Redesigning a minibinder against an actinomycete N-acetyltransferase

The target was an N-acetyltransferase from Actinomycetes, possibly a single domain of the protein, with this sequence: MTLTFTLDPVVDPSLRDGILALWADVSNAGGAVGFVPPVTPDDIRPSLDKHLAGVADGGCRLVLGHDEDGAVAATAFLTHNTHRLQLHWLWAYTVMVHPRHQGKGYGRDLMAATEAAARSVGNIDAIRLTCRGGLGLEHFYASCGYKEVGRVPGAVRVAPGDDRDDITMLLPLY

Its site included a glycine-rich stretch from Gln102 to Gly107, a loop around Ala32, hydrophobic residues such as Val95, Leu135 and Phe140, and the positively charged Arg132 and Arg164.

The binder, a helical protein of 81 residues, began as: GEISIEEAKRLIEETAKEKGVSIATAFESVYAKMESLENIKRTFVAFLELTGRASPELVERILNSTEDELYGFVADVFLTQ

Predicted starting complex, target first:
């Protein structure tokens, strides 16, 4: 069984609510998507509205995964740069898979769909993202074709006395 | 040293209490200190059991996984920016 991925779906209120629920569930399950649990969809709404404003004006692309029941199961947001010398690459943000689908390999499927989406945009030479050290996520992204291009030592404080590197990963599309 | 799944659970719970952080945050701190693949696997299984996400089938797949497969299982939980 696999997820079905759509680039830039029409975002009606039902889909927006589905993404809010996904983001809240990921956050409450311990995913590092910008919020400390406990979190509600209302806590997340301003952040999602910012992403969706970008989708509406062409500054951001939404990769959306649905499960076999049609429920929202995964996202990635590909954000264009506004600086004229940086138009040739995208950031990937808010890359998440619903906790109910964990352990099925859908993270790798999402990353493949994200790469395909970026290639379909045209004139994009790379995707850039960050992850923190300690979990081996840089190795996961490497298995998806990303390369570690830098890290800032100790830049992410996970807990008192526990600082992790902030690792920048780059996927060349050329 | 080898750590059992039950010892890893206890360590995660103790770390959460000592640091005043969630089980997920404590897991991350404990997991990052593990040096052998087997201890890394057992610590991840301990986390899944503590959070009600383990099944016998999933546990078997994790314990028998290659290193690359393990990173995929971990990414499904912690994939984010």
């Amino acid at each position: 069984m696999t997820l079905t991925f759509t680039l830039d779906p029409v975002v009606d209120p039902s889909l927006r609510d589905g993404i809010l629920a996904l983001w809240a569930d990921v956050s409450n399950a311990g995913g590092a998507v910008g919020f400390v649990p406990p979190v509600t969809p209302d806590d997340i709404r301003p952040s999602l509205d910012k992403h969706l404003a970008g989708v509406a004006d062409g500054g951001c692309r939404l990769v959306l995964g649905h499960d076999e029941d049609g429920a929202v199961a995964a996202t990635a947001f590909l954000t264009h740069n506004t600086h004229r010398l940086q138009l040739h690459w995208l950031w990937a943000y808010t890359v998440m898979v619903h906790p109910r689908h964990q352990g099925k390999g859908y993270g790798r499927d999402l990353m493949a769909a994200t790469e395909a989406a970026a290639r379909s945009v045209g004139n994009i030479d790379a995707i850039r993202l960050t992850c923190r050290g300690g979990l081996g996520l840089e190795h996961f992204y490497a298995s998806c074709g990303y390369k570690e291009v830098g890290r800032v030592p100790g830049a992410v404080r996970v807990a008192p006395g526990d600082d992790r590197d902030d690792i920048t990963m780059l996927l060349p599309l050329y | 040293g080898e750590i059992s799944i039950e010892e890893a659970k206890r360590l995660i719970e103790e770390t959460a209490k000592e640091k005043g952080v969630s089980i997920a945050t404590a897991f991350e701190s404990v997991y990052a200190k593990m040096e052998s693949l087997e201890n890394i696997k057992r610590t991840f299984v301990a986390f899944l059991e503590l959070t009600g996400r383990a099944s016998p089938e999933l546990v078997e797949r994790i314990l028998n996984s290659t290193e690359d497969e393990l990173y995929g299982f971990v990414a499904d939980v912690f994939l984010t920016q």

All structures were computed, and every change in binding reflects a prediction of interface quality rather than a measurement. Each variant was made from the best design so far, called the working design, and compared with it. Replacements always refer to the binder.

Bearing Glu28Ile + Ala32Ser + Asp76Glu, the binder was predicted to bind far less strongly. In helix 2, Glu28 had formed salt bridges with the target's Arg132 and Arg164, whereas isoleucine kept only the contact with target Leu135. The new Ser32 hydrogen-bonded to Arg164, and Glu76 in helix 5 shifted a backbone hydrogen bond from target Lys104 to Tyr106. The lost charge pairing was a plausible cause, although no replacement was tested alone.

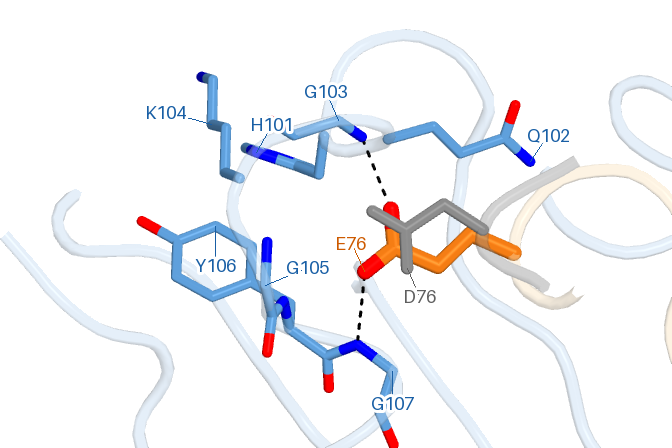
Asp76Glu beside target residues His101 to Gly107, with the old side chain gray, the new one orange and the target's residues blue. The close-ups each come from a single predicted structure, whose polar contacts are dashed; the text goes by what most predictions agree on, which may be fewer bonds.

The effect of Val77Ala + Thr80Ser was stronger predicted binding. Alanine in helix 5 gave up most of valine's contact with target Gln102. In the binder's tail, Ser80 kept the backbone pairing with target Val95, settled against target Gly31 and Ala32, and added hydrogen bonds to that alanine and to target Tyr141. Shedding threonine's methyl group may have let the tail fit more closely, but either replacement could have contributed. Both were carried forward.

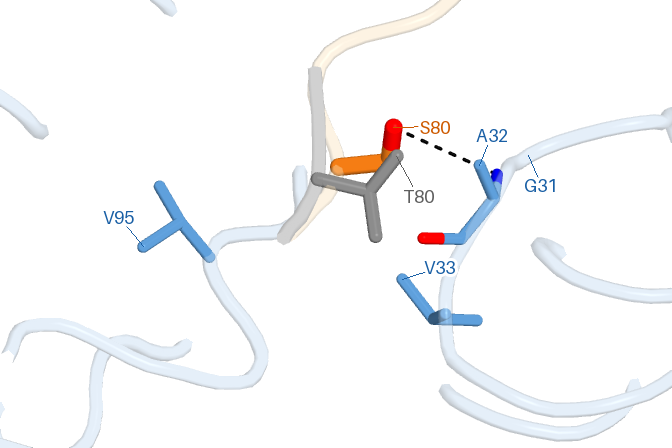
Thr80Ser with target Gly31, Ala32, Val33 and Val95.

Against the target, the Leu79Gly variant was predicted to perform better than the working design. Leucine in the tail had rested against target Val95, Gly107, Phe140 and Tyr141, while glycine made only glancing contacts. However, the neighbouring binder residue Phe78 gained a backbone hydrogen bond with target Ala32. Glycine permits backbone angles that other residues resist, and that freedom perhaps outweighed the lost hydrophobic contact. Gly79 joined the working design.

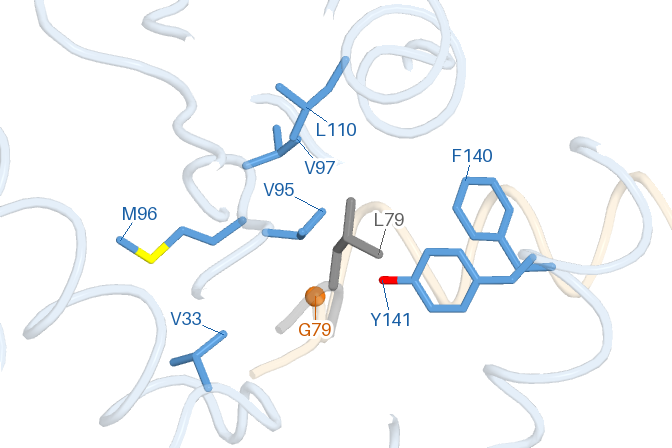
Leu79Gly among target Val33, Val95, Phe140 and Tyr141.

For Glu28Tyr + Ser29Asp, the result in short was much worse predicted binding. Tyrosine hydrogen-bonded to target Gly30 and Arg132 but, being neutral, could not reproduce the salt bridges. Asp29 also brought a negative charge close to target Asp162, which serine had only grazed. Lost attraction and added repulsion may both have mattered.

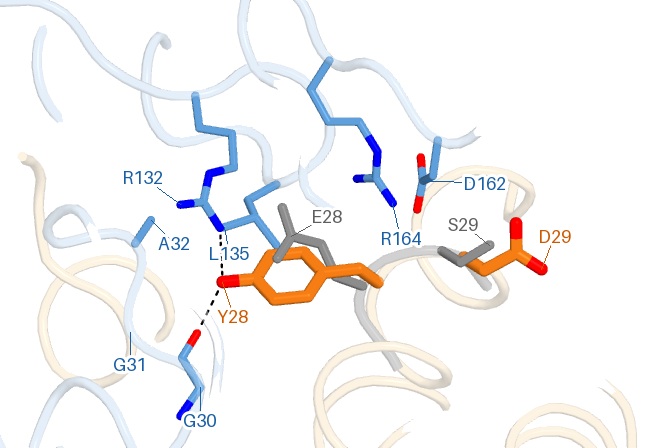
Glu28Tyr + Ser29Asp near target Gly30, Arg132, Asp162 and Arg164.

The main finding for Asp68Lys was that it left the modelled interaction about the same. Aspartate in helix 5 had scarcely reached target Arg108 and Ser143, and lysine lay against Ser143. Tolerance of a charge reversal suggested a peripheral position. The working design kept Asp68.

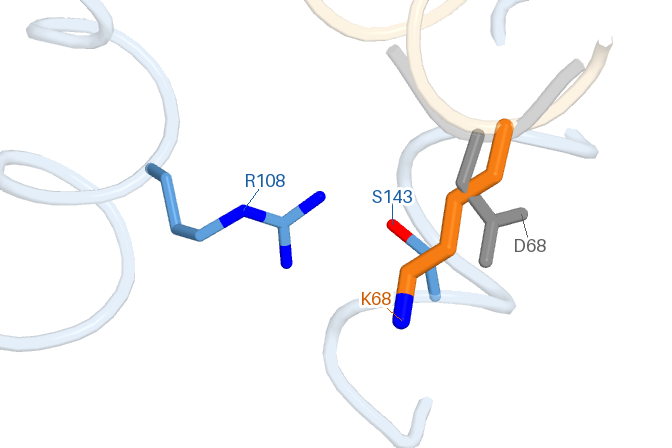
Asp68Lys with target Arg108 and Ser143.

With Tyr71Ser, binding was expected to be looser than in the working design. The tyrosine in helix 5 had covered target Gly136, His139 and Phe140. Serine still met the latter two but no longer reached Gly136, and binder Tyr31 lost contact with target Gly134. This patch appeared to favor a broad side chain.

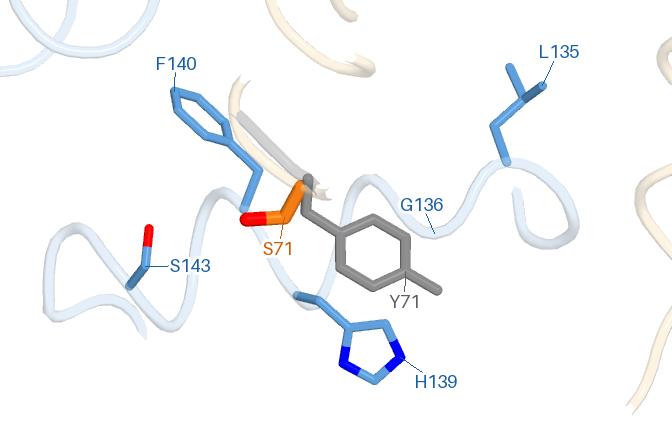
Tyr71Ser with target Gly136, His139 and Phe140.

Carrying Asp76Tyr, the binder was expected to bind much less strongly. Aspartate had hydrogen-bonded to the backbone of target Gly103, Lys104, Gly105 and Gly107. Such a run of backbone amides can cradle a small anion, but is poorly suited to an aromatic ring. Tyrosine lay instead against target Gly30, Gly31, Pro99 and Gln102, and these contacts apparently could not make up for the lost network.

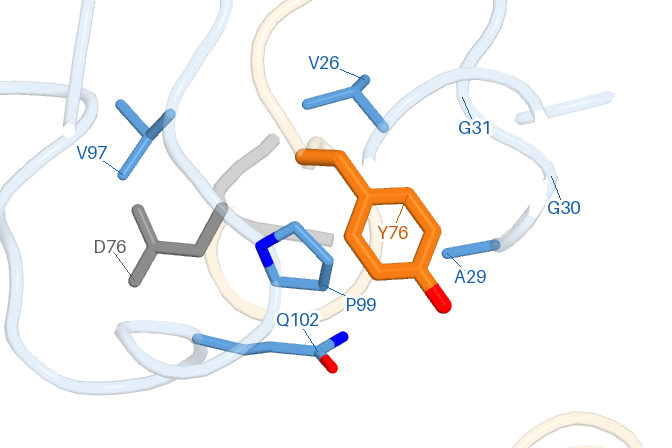
Asp76Tyr with target Gly30, Gly31, Val97, Pro99 and Gln102.

The effect of Arg53Lys was much weaker predicted binding. From a binder loop, arginine had hydrogen-bonded to target Gln102 and the backbone of Ala29. Lysine lost these bonds and merely brushed target Pro99. Since the charge was conserved, the position seemed to depend on hydrogen-bond geometry.

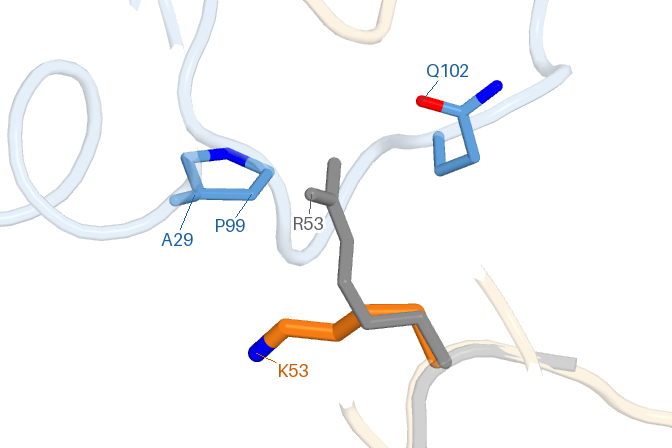
Arg53Lys with target Ala29, Pro99 and Gln102.

The Arg53Gln + Arg61Lys + Phe73Tyr variant outperformed the working design in the prediction. Gln53 preserved hydrogen bonds to target Ala29 and Gln102, supporting the idea that this position did not need a charge. Lys61 in helix 4 still bonded to the backbone of target Gly103, and Tyr73 in helix 5 still touched that glycine. In the tail, Ser80 gained backbone pairing with target Thr94, and Gln81 met target Gly34. No single replacement could be credited, and all three were carried forward.

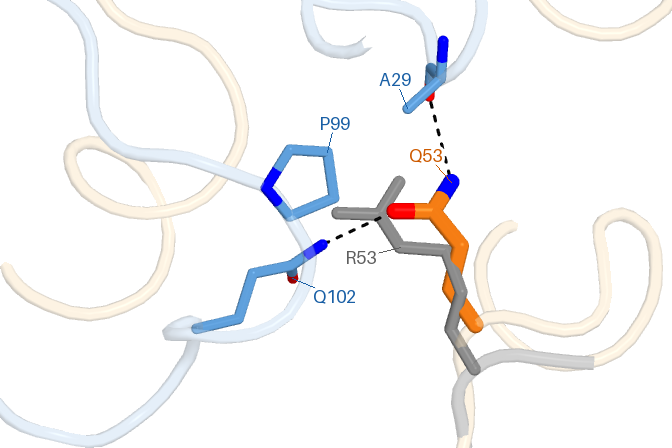
Arg53Gln with target Ala29, Pro99 and Gln102.

In brief, Gly79Ile was predicted to make binding far worse. Isoleucine reached a hydrophobic pocket lined by target Val95, Met96, Val97, Met111, Phe140 and Tyr141, where glycine had made little contact. Meanwhile, binder Gln53 and Lys61 lost their hydrogen bonds to the target's backbone. Accommodating the branched side chain may have displaced other parts of the interface, consistent with the earlier benefit of removing leucine.

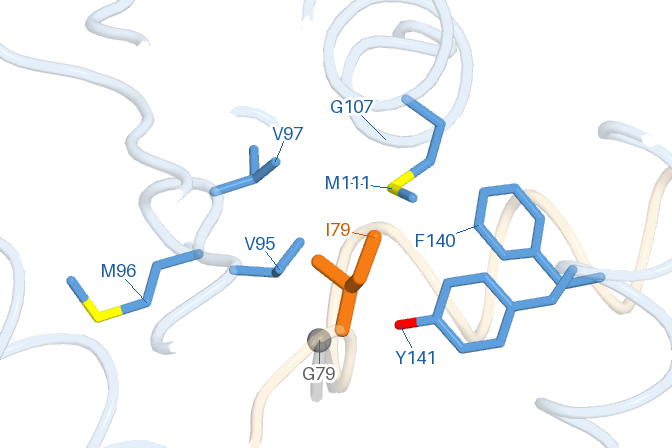
Gly79Ile among target Val95, Met96, Val97, Met111, Phe140 and Tyr141.

The point to note about Glu28Asp + Lys61Val was that it greatly weakened the predicted interaction. Aspartate retained the salt bridges to target Arg132 and Arg164 but, one methylene shorter, lost contact with Leu135. Valine could not replace lysine's hydrogen bond to target Gly103 and found no lasting partner. Either loss could have been responsible, so preserving the salt bridges was not sufficient.

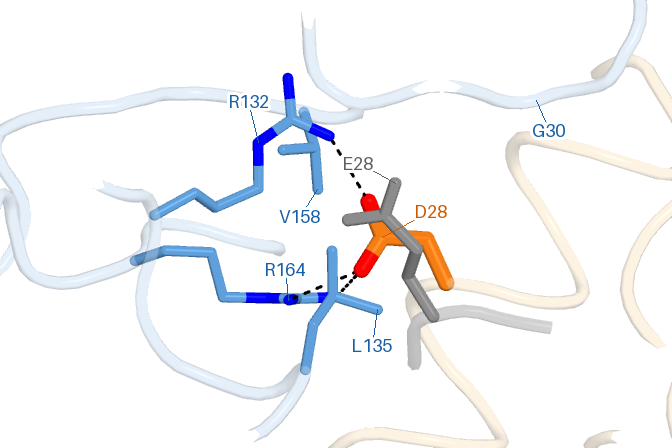
Glu28Asp with target Arg132, Leu135 and Arg164.

With Glu28Lys + Phe47His + Gln81Met, the complex was expected to be far looser than with the working design. Lys28 put a positive charge beside the target's arginines and lost the salt bridges. Position 47 in helix 3 had little contact before and none that persisted after. Met81 abandoned glutamine's backbone pairing with target Ala32 and Thr94, paired with Val95 and entered the pocket that Ile79 had occupied. Both the charge reversal and the shifted tail were plausible causes.

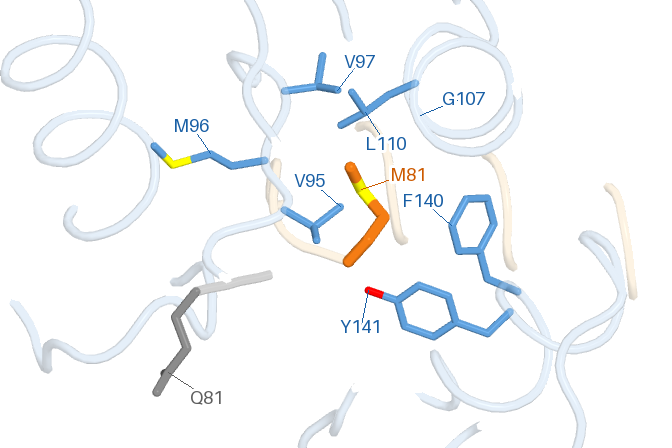
Gln81Met near target Val95, Met96, Phe140 and Tyr141, with the old binder laid onto the new pose.

Bearing Gln81Val, the binder was predicted to hold the target far less strongly. The terminal glutamine had lain along target Val33 and Gly34 while its backbone paired with Ala32 and Thr94. Valine only leaned against target Ala32, and binder Gln53 and Lys61 also lost their bonds to the target's backbone. A side chain could thus affect main-chain bonds, presumably by altering how the tail sat.

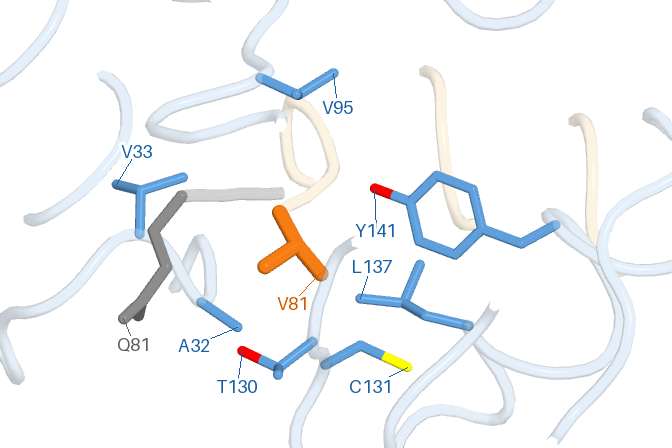
Gln81Val near target Ala32, Val33 and Val95, with the old binder laid onto the new pose.

The effect of Glu28Leu + Tyr71Arg was much weaker computed binding. The replacements removed the carboxylate that had paired with the target's arginines and the ring that had covered its His139 and Phe140. The variant could not be placed reliably on the target, so its new contacts offered no explanation.

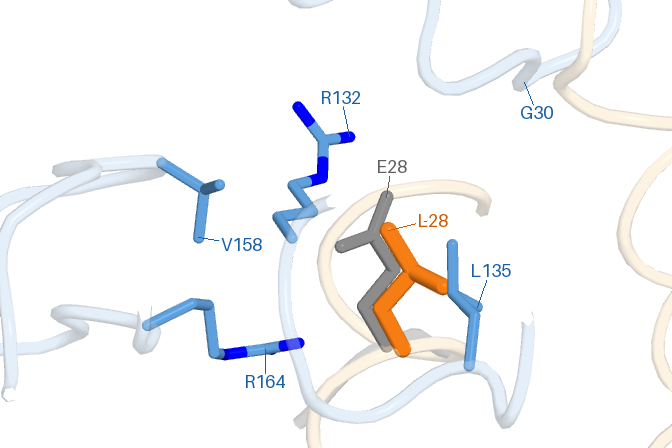
Glu28Leu near target Arg132, Leu135 and Arg164, with the variant laid onto the earlier design's pose.

Against the target, the Tyr31Pro + Leu58Phe + Ser80Glu variant was computed to perform far worse than the working design. Proline lost tyrosine's contact with target Leu135 and may have strained helix 2. Phe58 in helix 4 touched target Gly103 as well as Gln102. Glu80 kept its backbone pairing but exchanged serine's hydrogen bond to target Tyr141 for contact with Cys131. Binder Asp76 also lost part of its network, leaving several possible causes.

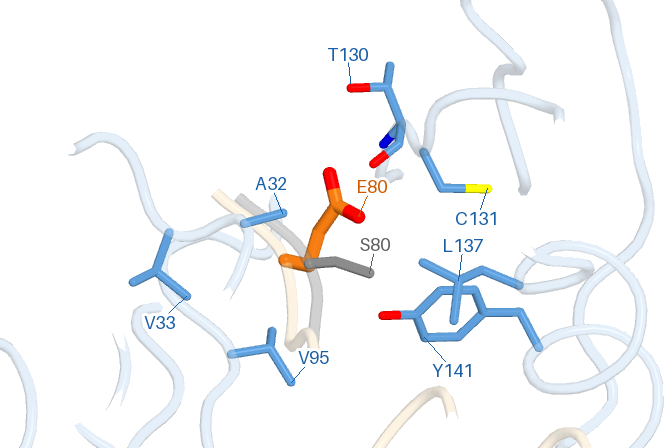
Ser80Glu with target Val95, Cys131 and Tyr141.

For Asp76Glu + Gly79Leu + Ser80Thr, the short answer was worse predicted binding. Glu76 again bonded to target Tyr106 in place of Lys104. The other two replacements restored the starting residues: Leu79 regained target Val95, Phe140 and Tyr141, while Thr80 lost serine's bonds to target Thr94 and Tyr141. This agreed with a preference for small residues at these tail positions, though the longer acid may have contributed.

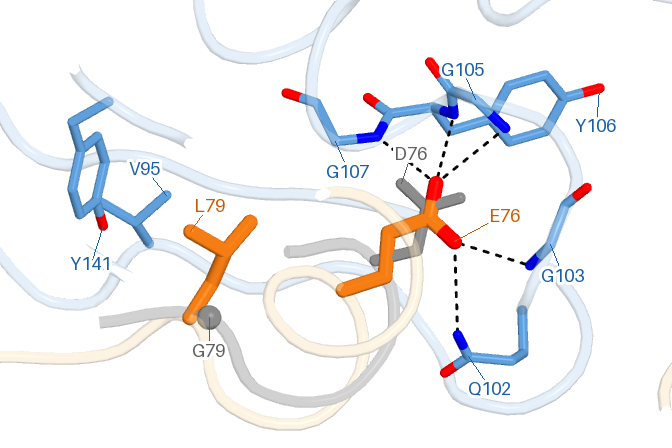
Asp76Glu + Gly79Leu with target Val95, Gln102, Gly105, Tyr106 and Tyr141.

The main finding for Tyr31Ala + Phe78Tyr was a greatly weakened interaction in the model. Alanine hardly reached target Leu135, against which Tyr31 had rested. At the end of helix 5, Tyr78 kept its contact with Leu135 and its backbone bond to target Ala32, but lost target Gly30. Thinner hydrophobic cover or a poorly accommodated hydroxyl could have explained the decline.

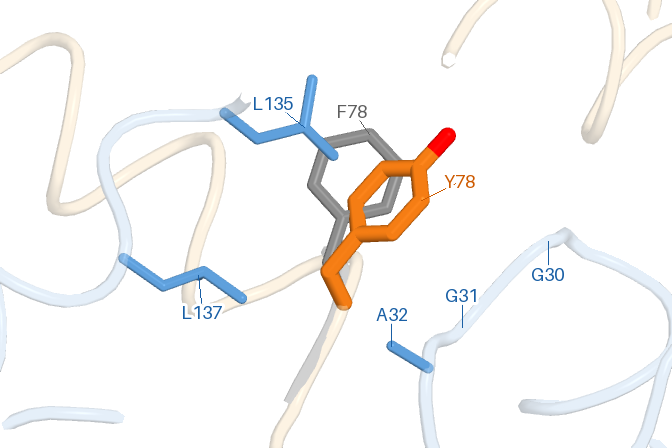
Phe78Tyr with target Gly30, Ala32 and Leu135.

With Ser22Ala + Tyr71His + Phe78Leu, binding was predicted to be looser than in the working design. Binder loop position 22 remained at the fringe of target Pro37, and His71 reached the same partners as tyrosine. Leu78, like Tyr78 before it, kept target Ala32 and Leu135 but lost Gly30, while binder Phe27 slipped off Leu135. This hinted that phenylalanine fitted position 78 better, without isolating its effect.

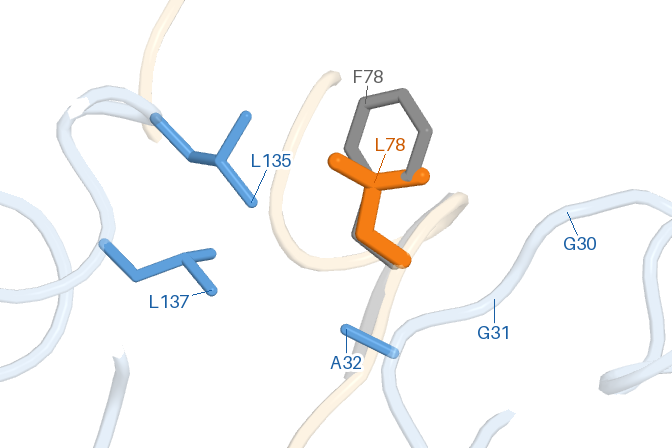
Phe78Leu with target Gly30, Ala32 and Leu135.

The best design overall therefore carried Arg53Gln + Arg61Lys + Phe73Tyr + Val77Ala + Leu79Gly + Thr80Ser. It was predicted to bind far better than the starting design, with a confidently modelled interface. Its sequence was: GEISIEEAKRLIEETAKEKGVSIATAFESVYAKMESLENIKRTFVAFLELTGQASPELVEKILNSTEDELYGYVADAFGSQ

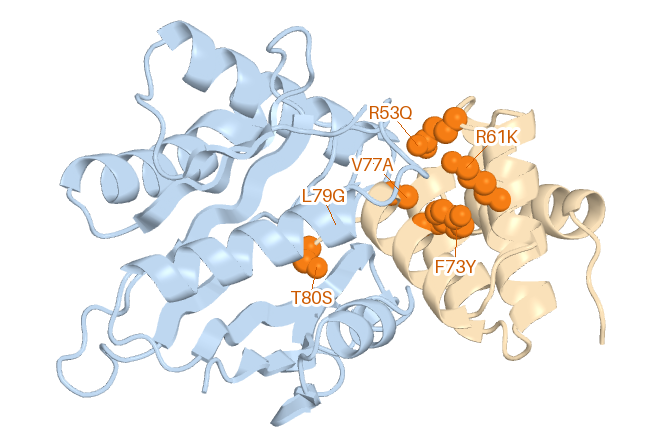
The final complex, with the target pale blue, the binder pale orange and side chains that differ from the start as orange spheres.

Taken together, the predictions favored a binder that hydrogen-bonded extensively to this target's backbone. Aspartate at binder position 76 suited the target's Gly103 to Gly107 stretch, and glutamine or arginine at position 53 linked target Ala29 and Gln102. The preferred tail had glycine at 79, serine at 80 and glutamine at 81, pairing with target Ala32, Thr94 and Val95. A broad ring at binder position 71 suited target His139 and Phe140. Evidence from combined replacements, and thus less certain, favored glutamate at 28 for the target's arginines, a long hydrogen-bond donor at 61, and Tyr31 and Phe78 around target Leu135.

The predictions disfavored tyrosine at binder position 76, lysine at 53, valine at 81 and, more tentatively, an acid beside target Asp162. They also argued against filling the target's hydrophobic pocket from position 79, where having no side chain served better than either leucine or isoleucine.